# Side-chain edits in a minibinder against a Xanthocytophaga SH3 beta-barrel fold-containing protein

The surface covered by this binder is mostly helical. Aromatic and aliphatic side chains lie among small alanines and several lysines, and the site extends onto a loop and a strand near the C-terminus. It belongs to an SH3 beta-barrel fold-containing protein from Xanthocytophaga, and the binder is a 67-residue minibinder with three helices.

Target sequence: MKALSNFRLLVMQKAWNLVKETGITLAQALKDAWALVKLQAVKALMKLGAVLVTFRKVDGTVTTRKATRKMDLIPAEKHPKYPARENEYIWVLPFFDTEKQAWRSLKAENLISFSIL

Starting binder sequence: NSPYELLNAILKGVLSRQLRKHFKKNPGASRAERRAEARRVAKIRRKVAAKMAEDFLSNPGFRSYFQ

Predicted structure:
Amino acid sequence: MKALSNFRLLVMQKAWNLVKETGITLAQALKDAWALVKLQAVKALMKLGAVLVTFRKVDGTVTTRKATRKMDLIPAEKHPKYPARENEYIWVLPFFDTEKQAWRSLKAENLISFSIL
Amino acid sequence: NSPYELLNAILKGVLSRQLRKHFKKNPGASRAERRAEARRVAKIRRKVAAKMAEDFLSNPGFRSYFQ
């Protein structure tokens, strides 16, 4: 648990390792690390209710969806049949689109902004 | 600093910007309405910070990324 008291240092260390491994700028490496932190905040917000998320789609267009991971807001027939593993790929966040009534995924690199409702 | 405190501070910055944008779009909101919305957002912020701190402790993928 003590490692979390130095969370900002951990983000900086990860960013420098990315610079060394891939040759990207430090600015880009920090952006990538903070994108993960933002995705985790969105995940927690989605468990509390609906969240407006703005993100880039695969085809490059930008869209905003009313998204949730709170099961009370998802029709029972749409609930996942198996429990999601919390140790799944941390860069991708599955969510239920309340307007389209379908599950979708959000990649950390494609998250632009979010708003609480 | 605990993980909760750090996450709480980060979220305060993020959600404060959202509050300012909200009331910029709604300049006629009363003082009482502004205080009520600020209290609602603060309650959400604290809950989110707690969930993220707990998730960090229990999520091996998140822990391994930062170890």
């Amino acid at each position: 648990m003590k490692a979390l008291s130095n969370f900002r240092l951990l983000v900086m260390q990860k960013a420098w390792n990315l610079v060394k491994e891939t040759g990207i700028t430090l600015a880009q490496a920090l952006k990538d690390a903070w994108a993960l932190v933002k995705l985790q905040a969105v995940k927690a917000l989605m468990k509390l209710g609906a969240v407006l998320v703005t993100f880039r789609k695969v085809d490059g267009t930008v869209t905003t969806r009313k998204a949730t991971r709170k099961m009370d807001l998802i029709p029972a027939e749409k609930h996942p049949k198996y429990p999601a593993r919390e140790n799944e790929y941390i860069w991708v966040l599955p969510f239920f689109d309340t307007e389209k009534q379908a599950w979708r995924s959000l990649k950390a690199e494609n998250l632009i902004s979010f708003s609480i409702l | 600093n605990s993980p909760y405190e750090l996450l709480n501070a980060i979220l305060k910055g993020v959600l404060s910007r959202q509050l300012r944008k909200h009331f910029k779009k709604n300049p006629g909101a009363s003082r009482a309405e502004r205080r009520a919305e600020a209290r609602r957002v603060a309650k959400i912020r604290r809950k989110v910070a707690a969930k993220m701190a707990e998730d960090f402790l229990s999520n091996p993928g998140f822990r391994s990324y930062f170890q």

The structures and binding outcomes described here are all predictions, with no affinity measurement behind them. Each round is compared with the parent sequence, meaning the best design up to that point.

## Round 1: R40S and D55L

Consider R40S with D55L, both in the binder's second helix, where R40 hydrogen-bonds to the backbone of target L117 and D55 grazes target K43. The pair is predicted to worsen binding greatly and is set aside. The variant cannot be placed reliably on the target. Serine may be too short for the hydrogen bond, and leucine removes a negative charge beside a lysine, but the two effects cannot be separated.

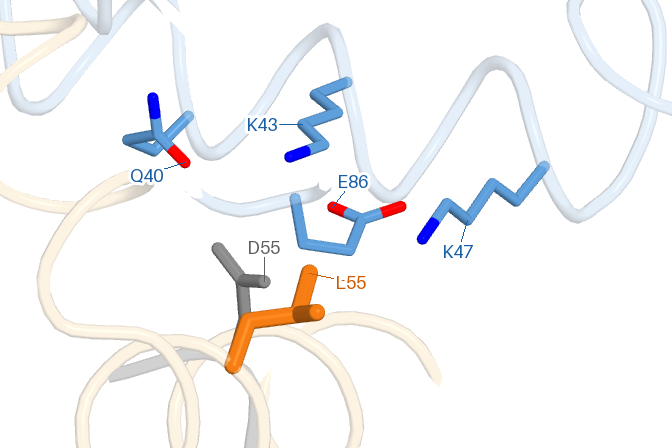
D55L, overlaid on the parent pose, with the old side chain in gray, the new one in orange and target Q40, K43, K47 and E86 in blue. Dashes in these pictures mark polar contacts in a single prediction; a bond that most other predictions lack is treated as absent in the text.

## Round 2: D55K

D55K alone reverses the charge of the aspartate that lies near target K43. If tested, it should come out far behind the parent sequence, which is retained. No dependable bound arrangement emerges. A lysine here plausibly repels target K43 and K47, and the loss of an attractive negative charge would also fit the result with leucine.

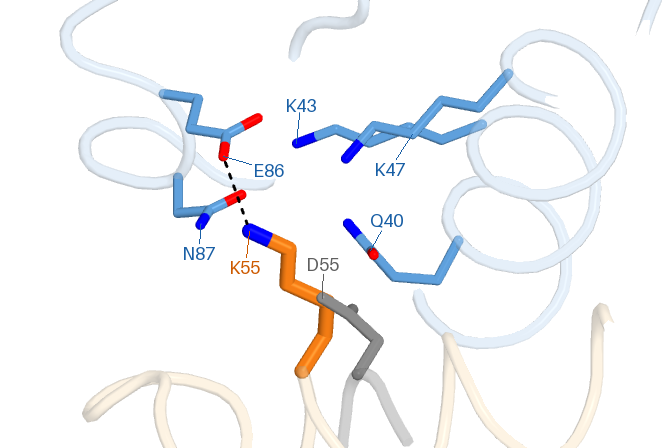
D55K beside target Q40, K43, K47, E86 and N87.

## Round 3: V48D

V48D replaces a second-helix valine that rests against target A44 and L45. When it is introduced, the complex is predicted to be much weaker, so the valine stays. The binder's position becomes uncertain. The likely cost is that of stripping water from a carboxylate and pressing it against a nonpolar patch.

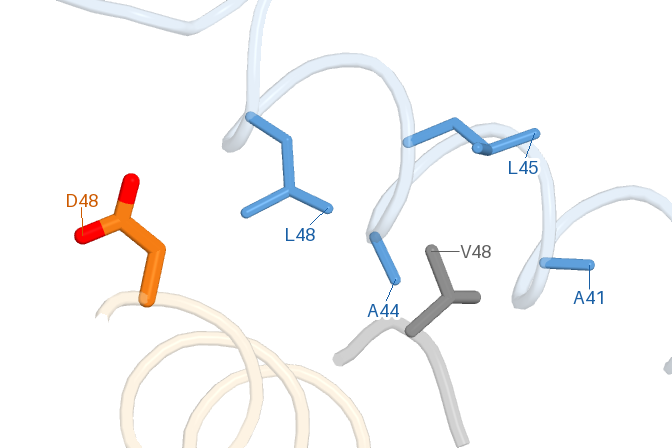
V48D, overlaid on the parent pose, with target A41, A44, L45 and L48.

## Round 4: F62W

F62W enlarges a third-helix ring that lies against target L36 and Q40. The result is likely a poorer binder than the parent sequence, and it is not kept. The new contacts cannot be assigned with confidence, but the indole may be too bulky for the space along this target helix.

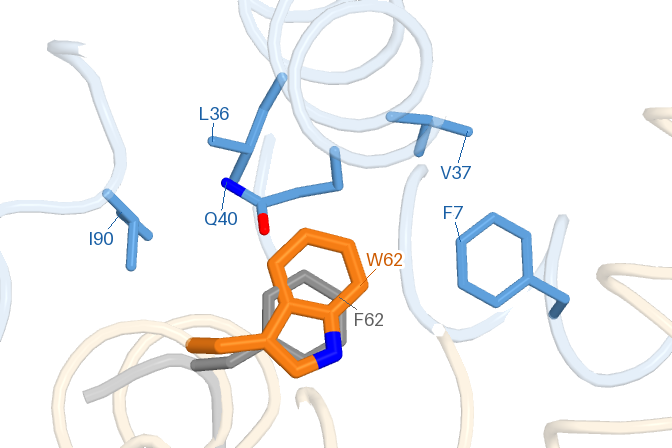
F62W among target F7, L36, V37, Q40 and I90.

## Round 5: L57E

L57E puts a charge late in the second helix, where leucine makes only glancing contact with target L4. Introduced into this binder, it is a large predicted setback and is dropped. No trustworthy complex results, and so slight a contact does not explain the loss. The leucine may instead support the binder's own fold.

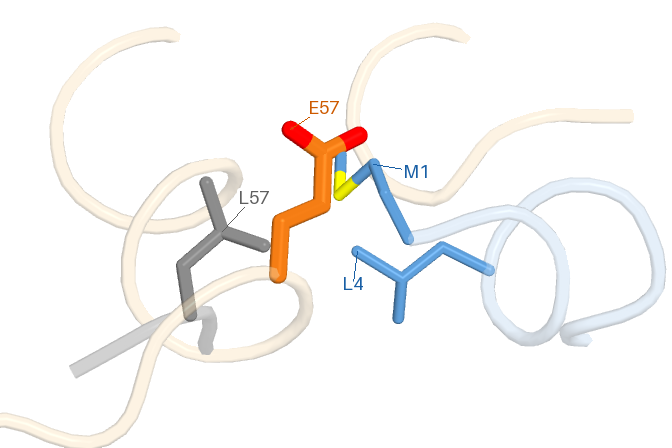
L57E, overlaid on the parent pose, near target M1 and L4.

## Round 6: R40F and L57V

R40F removes the arginine that bonds to the backbone of target L117, while L57V shortens the leucine that brushes target L4. Under this variant, the interaction is expected to be strongly disfavoured, and the parent sequence stands. The binding geometry is unresolved. Phenylalanine's side chain cannot donate the hydrogen bond, and valine suits a helix less well than leucine, so either edit could be responsible.

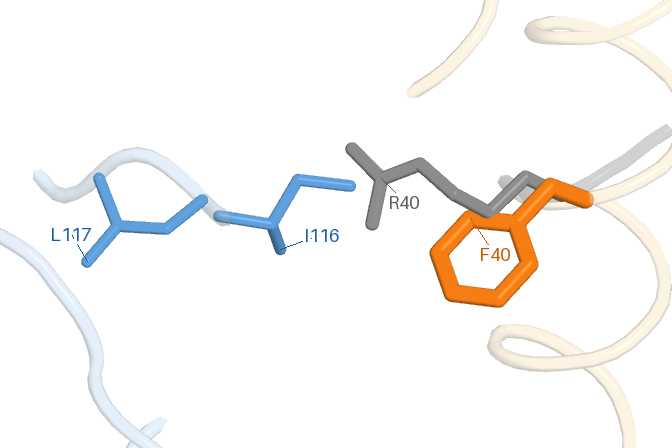
R40F, overlaid on the parent pose, with target I116 and L117.

## Round 7: N59I

Consider N59I, in the loop between the binder's second and third helices, where asparagine lightly contacts target K43, E86 and I90. It is predicted to worsen binding sharply and is discarded. With no reliable placement, the cause is uncertain. Asparagine can adopt turn conformations that are difficult for a beta-branched residue, so isoleucine may misdirect the third helix.

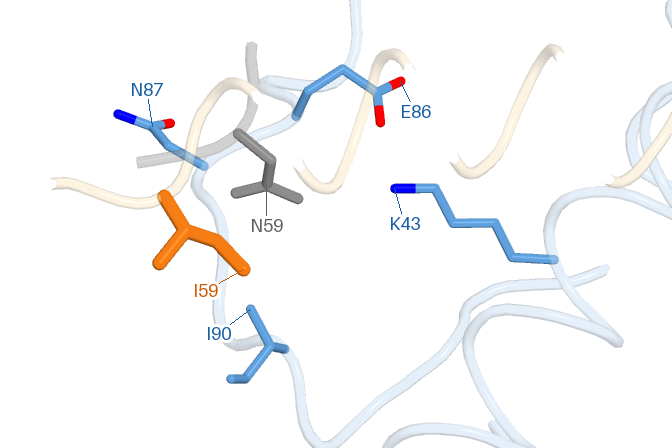
N59I, overlaid on the parent pose, near target K43, E86, N87 and I90.

## Round 8: P3Q

P3Q replaces the proline at the start of the first helix, which sits against target L4. If tested, this variant should fall far behind the parent sequence, so proline remains. The prediction does not settle on a bound position. Proline may both help start the helix and supply a compact nonpolar contact that flexible glutamine lacks.

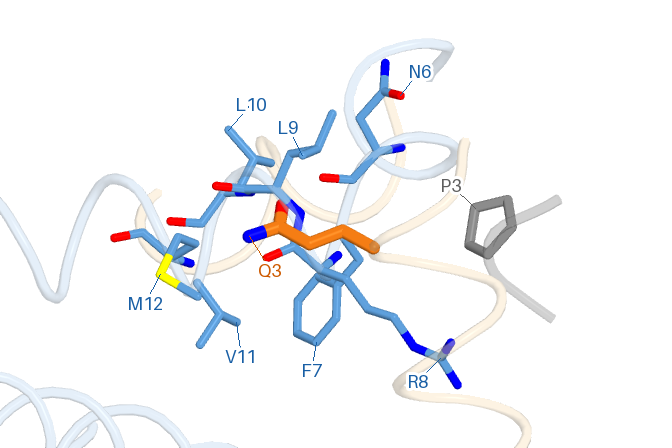
P3Q, overlaid on the parent pose, with target residues N6 through M12.

## Round 9: V48A and M52L

V48A and M52L alter successive turns of the second helix, where V48 meets target A44 and L45 and M52 meets target Q40 and A41. When both are introduced, the modelled complex is tighter, and this variant becomes the parent sequence.

A48 keeps the valine's partners, and L52 keeps the methionine's while adding target A44. Elsewhere, binder I10 loses contact with target W34. Alanine favours helices and, unlike aspartate, is nonpolar, so it may let the two helices fit closely. Neither edit can be credited alone.

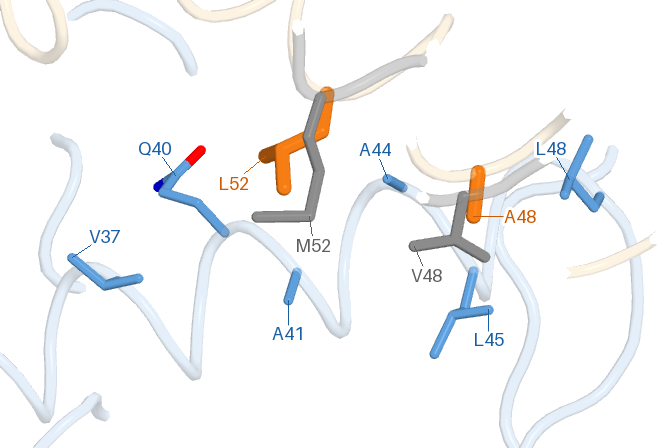
V48A and M52L facing target V37, Q40, A41, A44, L45 and L48.

## Round 10: I44K

I44K exchanges a second-helix isoleucine, in contact with target I116, for lysine. This is likely a far poorer binder than the parent sequence and is not carried forward. Its placement on the target is unreliable. The charge probably disrupts a hydrophobic contact with the target's C-terminal strand.

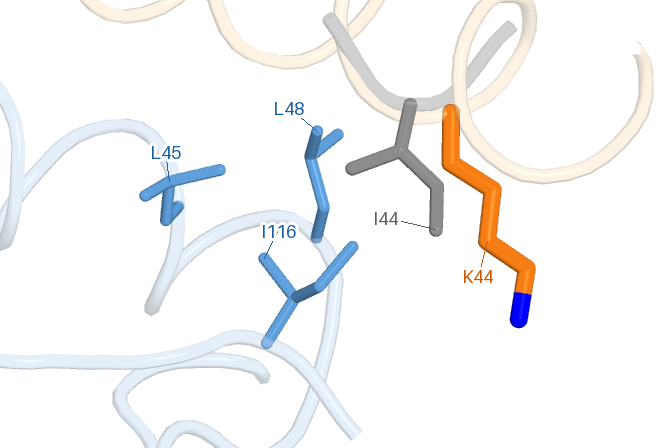
I44K, overlaid on the parent pose, with target L45, L48 and I116.

## Round 11: K51I

K51I changes a second-helix lysine that lies along target K47 and L48. Introduced into this binder, it is a predicted improvement and joins the parent sequence. I51 retains both neighbours and adds target A44, while binder F66 loses contact with target V37. Isoleucine plausibly covers the nonpolar surface better and relieves repulsion from target K47.

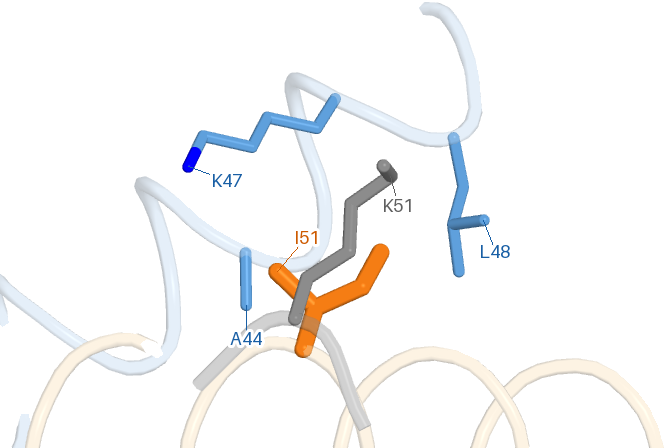
K51I against target A44, K47 and L48.

## Round 12: N59M and F66S

N59M alters the loop asparagine, which now skims target E86, N87, E88 and I90, and F66S removes a third-helix ring from target F7, L10 and V11. Under this variant, the interaction is predicted to be disfavoured, and neither edit is kept.

The binder shifts on the target. M59 reaches target L36 and Q40, while S66 makes no consistent contact. Binder F62 moves from target Q40 to K14, binder Y65 loses its packing against that lysine, and binder F56 gains target L10. Binder Q18 gains packing with target I116 but loses its hydrogen bond to the backbone of target F114. Losing the ring may loosen the third helix, although the loop edit could also drive the shift.

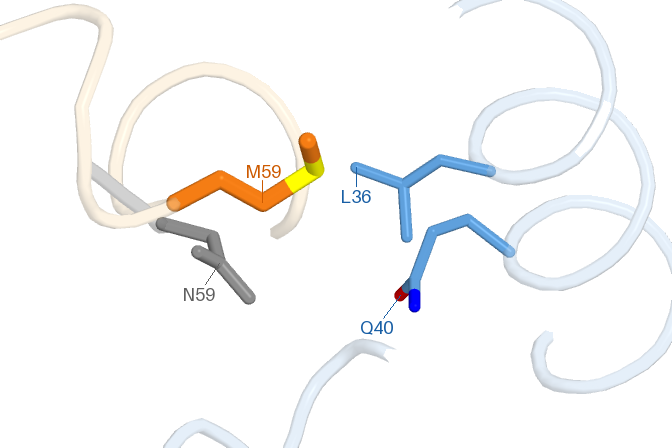
N59M with target L36 and Q40, the parent binder overlaid on the variant's pose.

## Round 13: R40G and A48Q

Consider R40G, which removes the side chain bonded to the backbone of target L117, together with A48Q, at the alanine touching target L45. The pair is expected to worsen binding greatly, leaving the parent sequence unchanged. No convincing complex is obtained. Glycine may destabilise the helix, and glutamine, like aspartate earlier, brings a polar group to a nonpolar patch. Their separate shares are unknown.

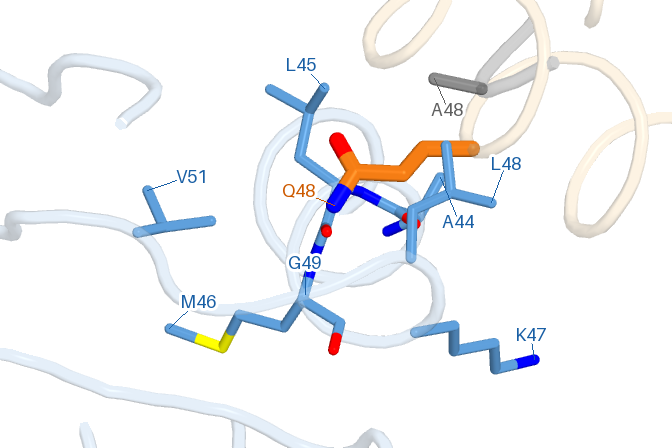
A48Q, overlaid on the parent pose, with nearby target residues including A44, L45, K47 and L48.

## Round 14: L52M and F62L

L52M restores methionine where leucine contacts target Q40 and A41, and F62L replaces the ring that now rests on target Q40. If tested, the pair should come out ahead of the parent sequence, and both edits are carried forward.

M52 adds target A44, and L62 touches target L36 and I90 as well as Q40. Binder F56, P60 and Y65 gain contacts with target Q40, N87 and L18, respectively. Binder Q18 loses its bond to the backbone of target F114, and binder F66 loses target V11. A better fit for a smaller side chain at position 62 would agree with the tryptophan result, but the edit at 52 may also contribute.

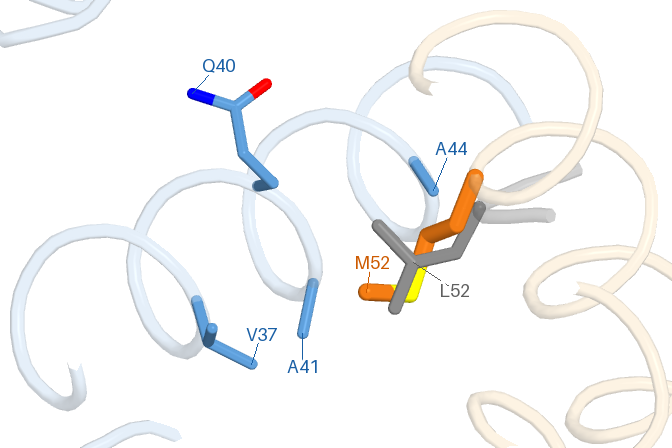
L52M facing target V37, Q40, A41 and A44.

## Round 15: L15F and S16L

L15F and S16L are neighbours in the first helix, where L15 contacts target I116 and S16 has no persistent partner on the target. When they are introduced, the computed complex is weaker, and the parent sequence is retained. F15 touches target L45 as well as I116, while L16 remains unengaged. The added contact does not explain the loss. The ring may crowd the interface, or L16 may leave nonpolar surface exposed.

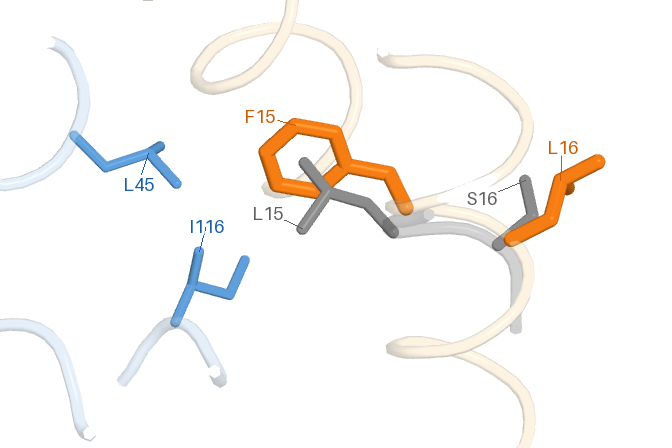
L15F and S16L with target L45 and I116.

## Round 16: I10F

I10F places a ring in the first helix, where isoleucine now contacts target F7. This is likely a far better binder than the parent sequence, which it replaces.

F10 keeps target F7 and reaches W34 and V37, probably filling a hydrophobic space between target helices that isoleucine cannot span. Binder L7 also gains target F7, and binder N1 contacts target A3 and hydrogen-bonds to target N6. At the other end of the binder, P60 loses target N87, and Y65 loses both target L18 and its backbone hydrogen bond to target K14.

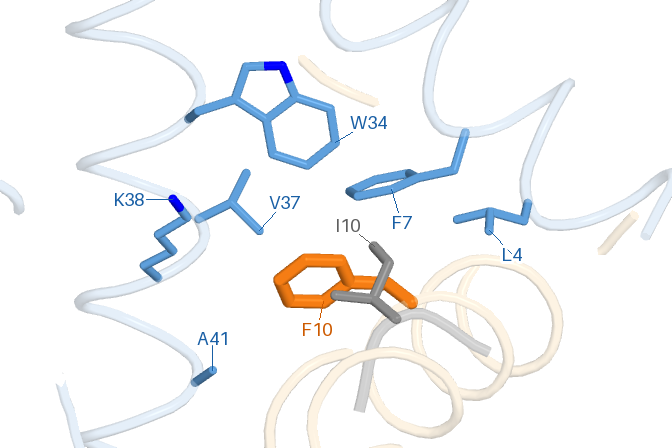
I10F among target L4, F7, W34, V37, K38 and A41.

## The design with I10F, V48A, K51I and F62L

The best design overall carries these four edits, with position 52 back at methionine. It is predicted to bind far better than the starting design, and its interface is modelled with confidence.

Final binder sequence: NSPYELLNAFLKGVLSRQLRKHFKKNPGASRAERRAEARRVAKIRRKAAAIMAEDFLSNPGLRSYFQ

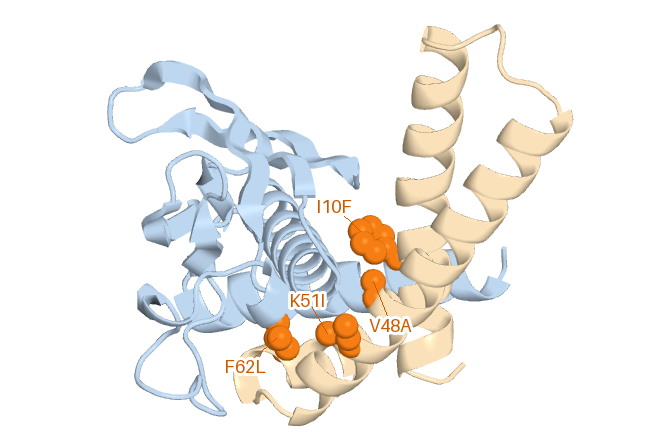
The whole complex, with the target in pale blue, the binder in pale orange and the side chains of I10F, V48A, K51I and F62L as orange spheres.

The predictions favour a nonpolar binder face with side chains sized to each patch of the target. The clearest single-edit gains come from an aromatic ring at binder position 10, against target F7, W34 and V37, and an isoleucine at 51, against target A44, K47 and L48. Paired edits support a small nonpolar residue at 48 and leucine at 62, while either methionine or leucine appears workable at 52. Binder V14, L15 and V41 cover the target's C-terminal strand, and binder Y65 and F66 lay their rings against its helices.

Polar contacts border this face. Binder Q18 and R40 hydrogen-bond to the target's C-terminal backbone, binder N59 bonds to the backbone of target E88, and binder D55 forms a salt bridge with target K47. Every variant lacking R40 is predicted to bind far worse, although each also carries a second edit.

The predictions favour keeping proline at binder position 3, a negative charge at 55, leucine at 57 and asparagine at 59, even where the contacts look slight. They disfavour lysine at 44, aspartate at 48 and tryptophan at 62. Less certainly, since the evidence comes from paired edits, they also disfavour glutamine at 48, added bulk at 15 and 16, and loss of the ring at 66.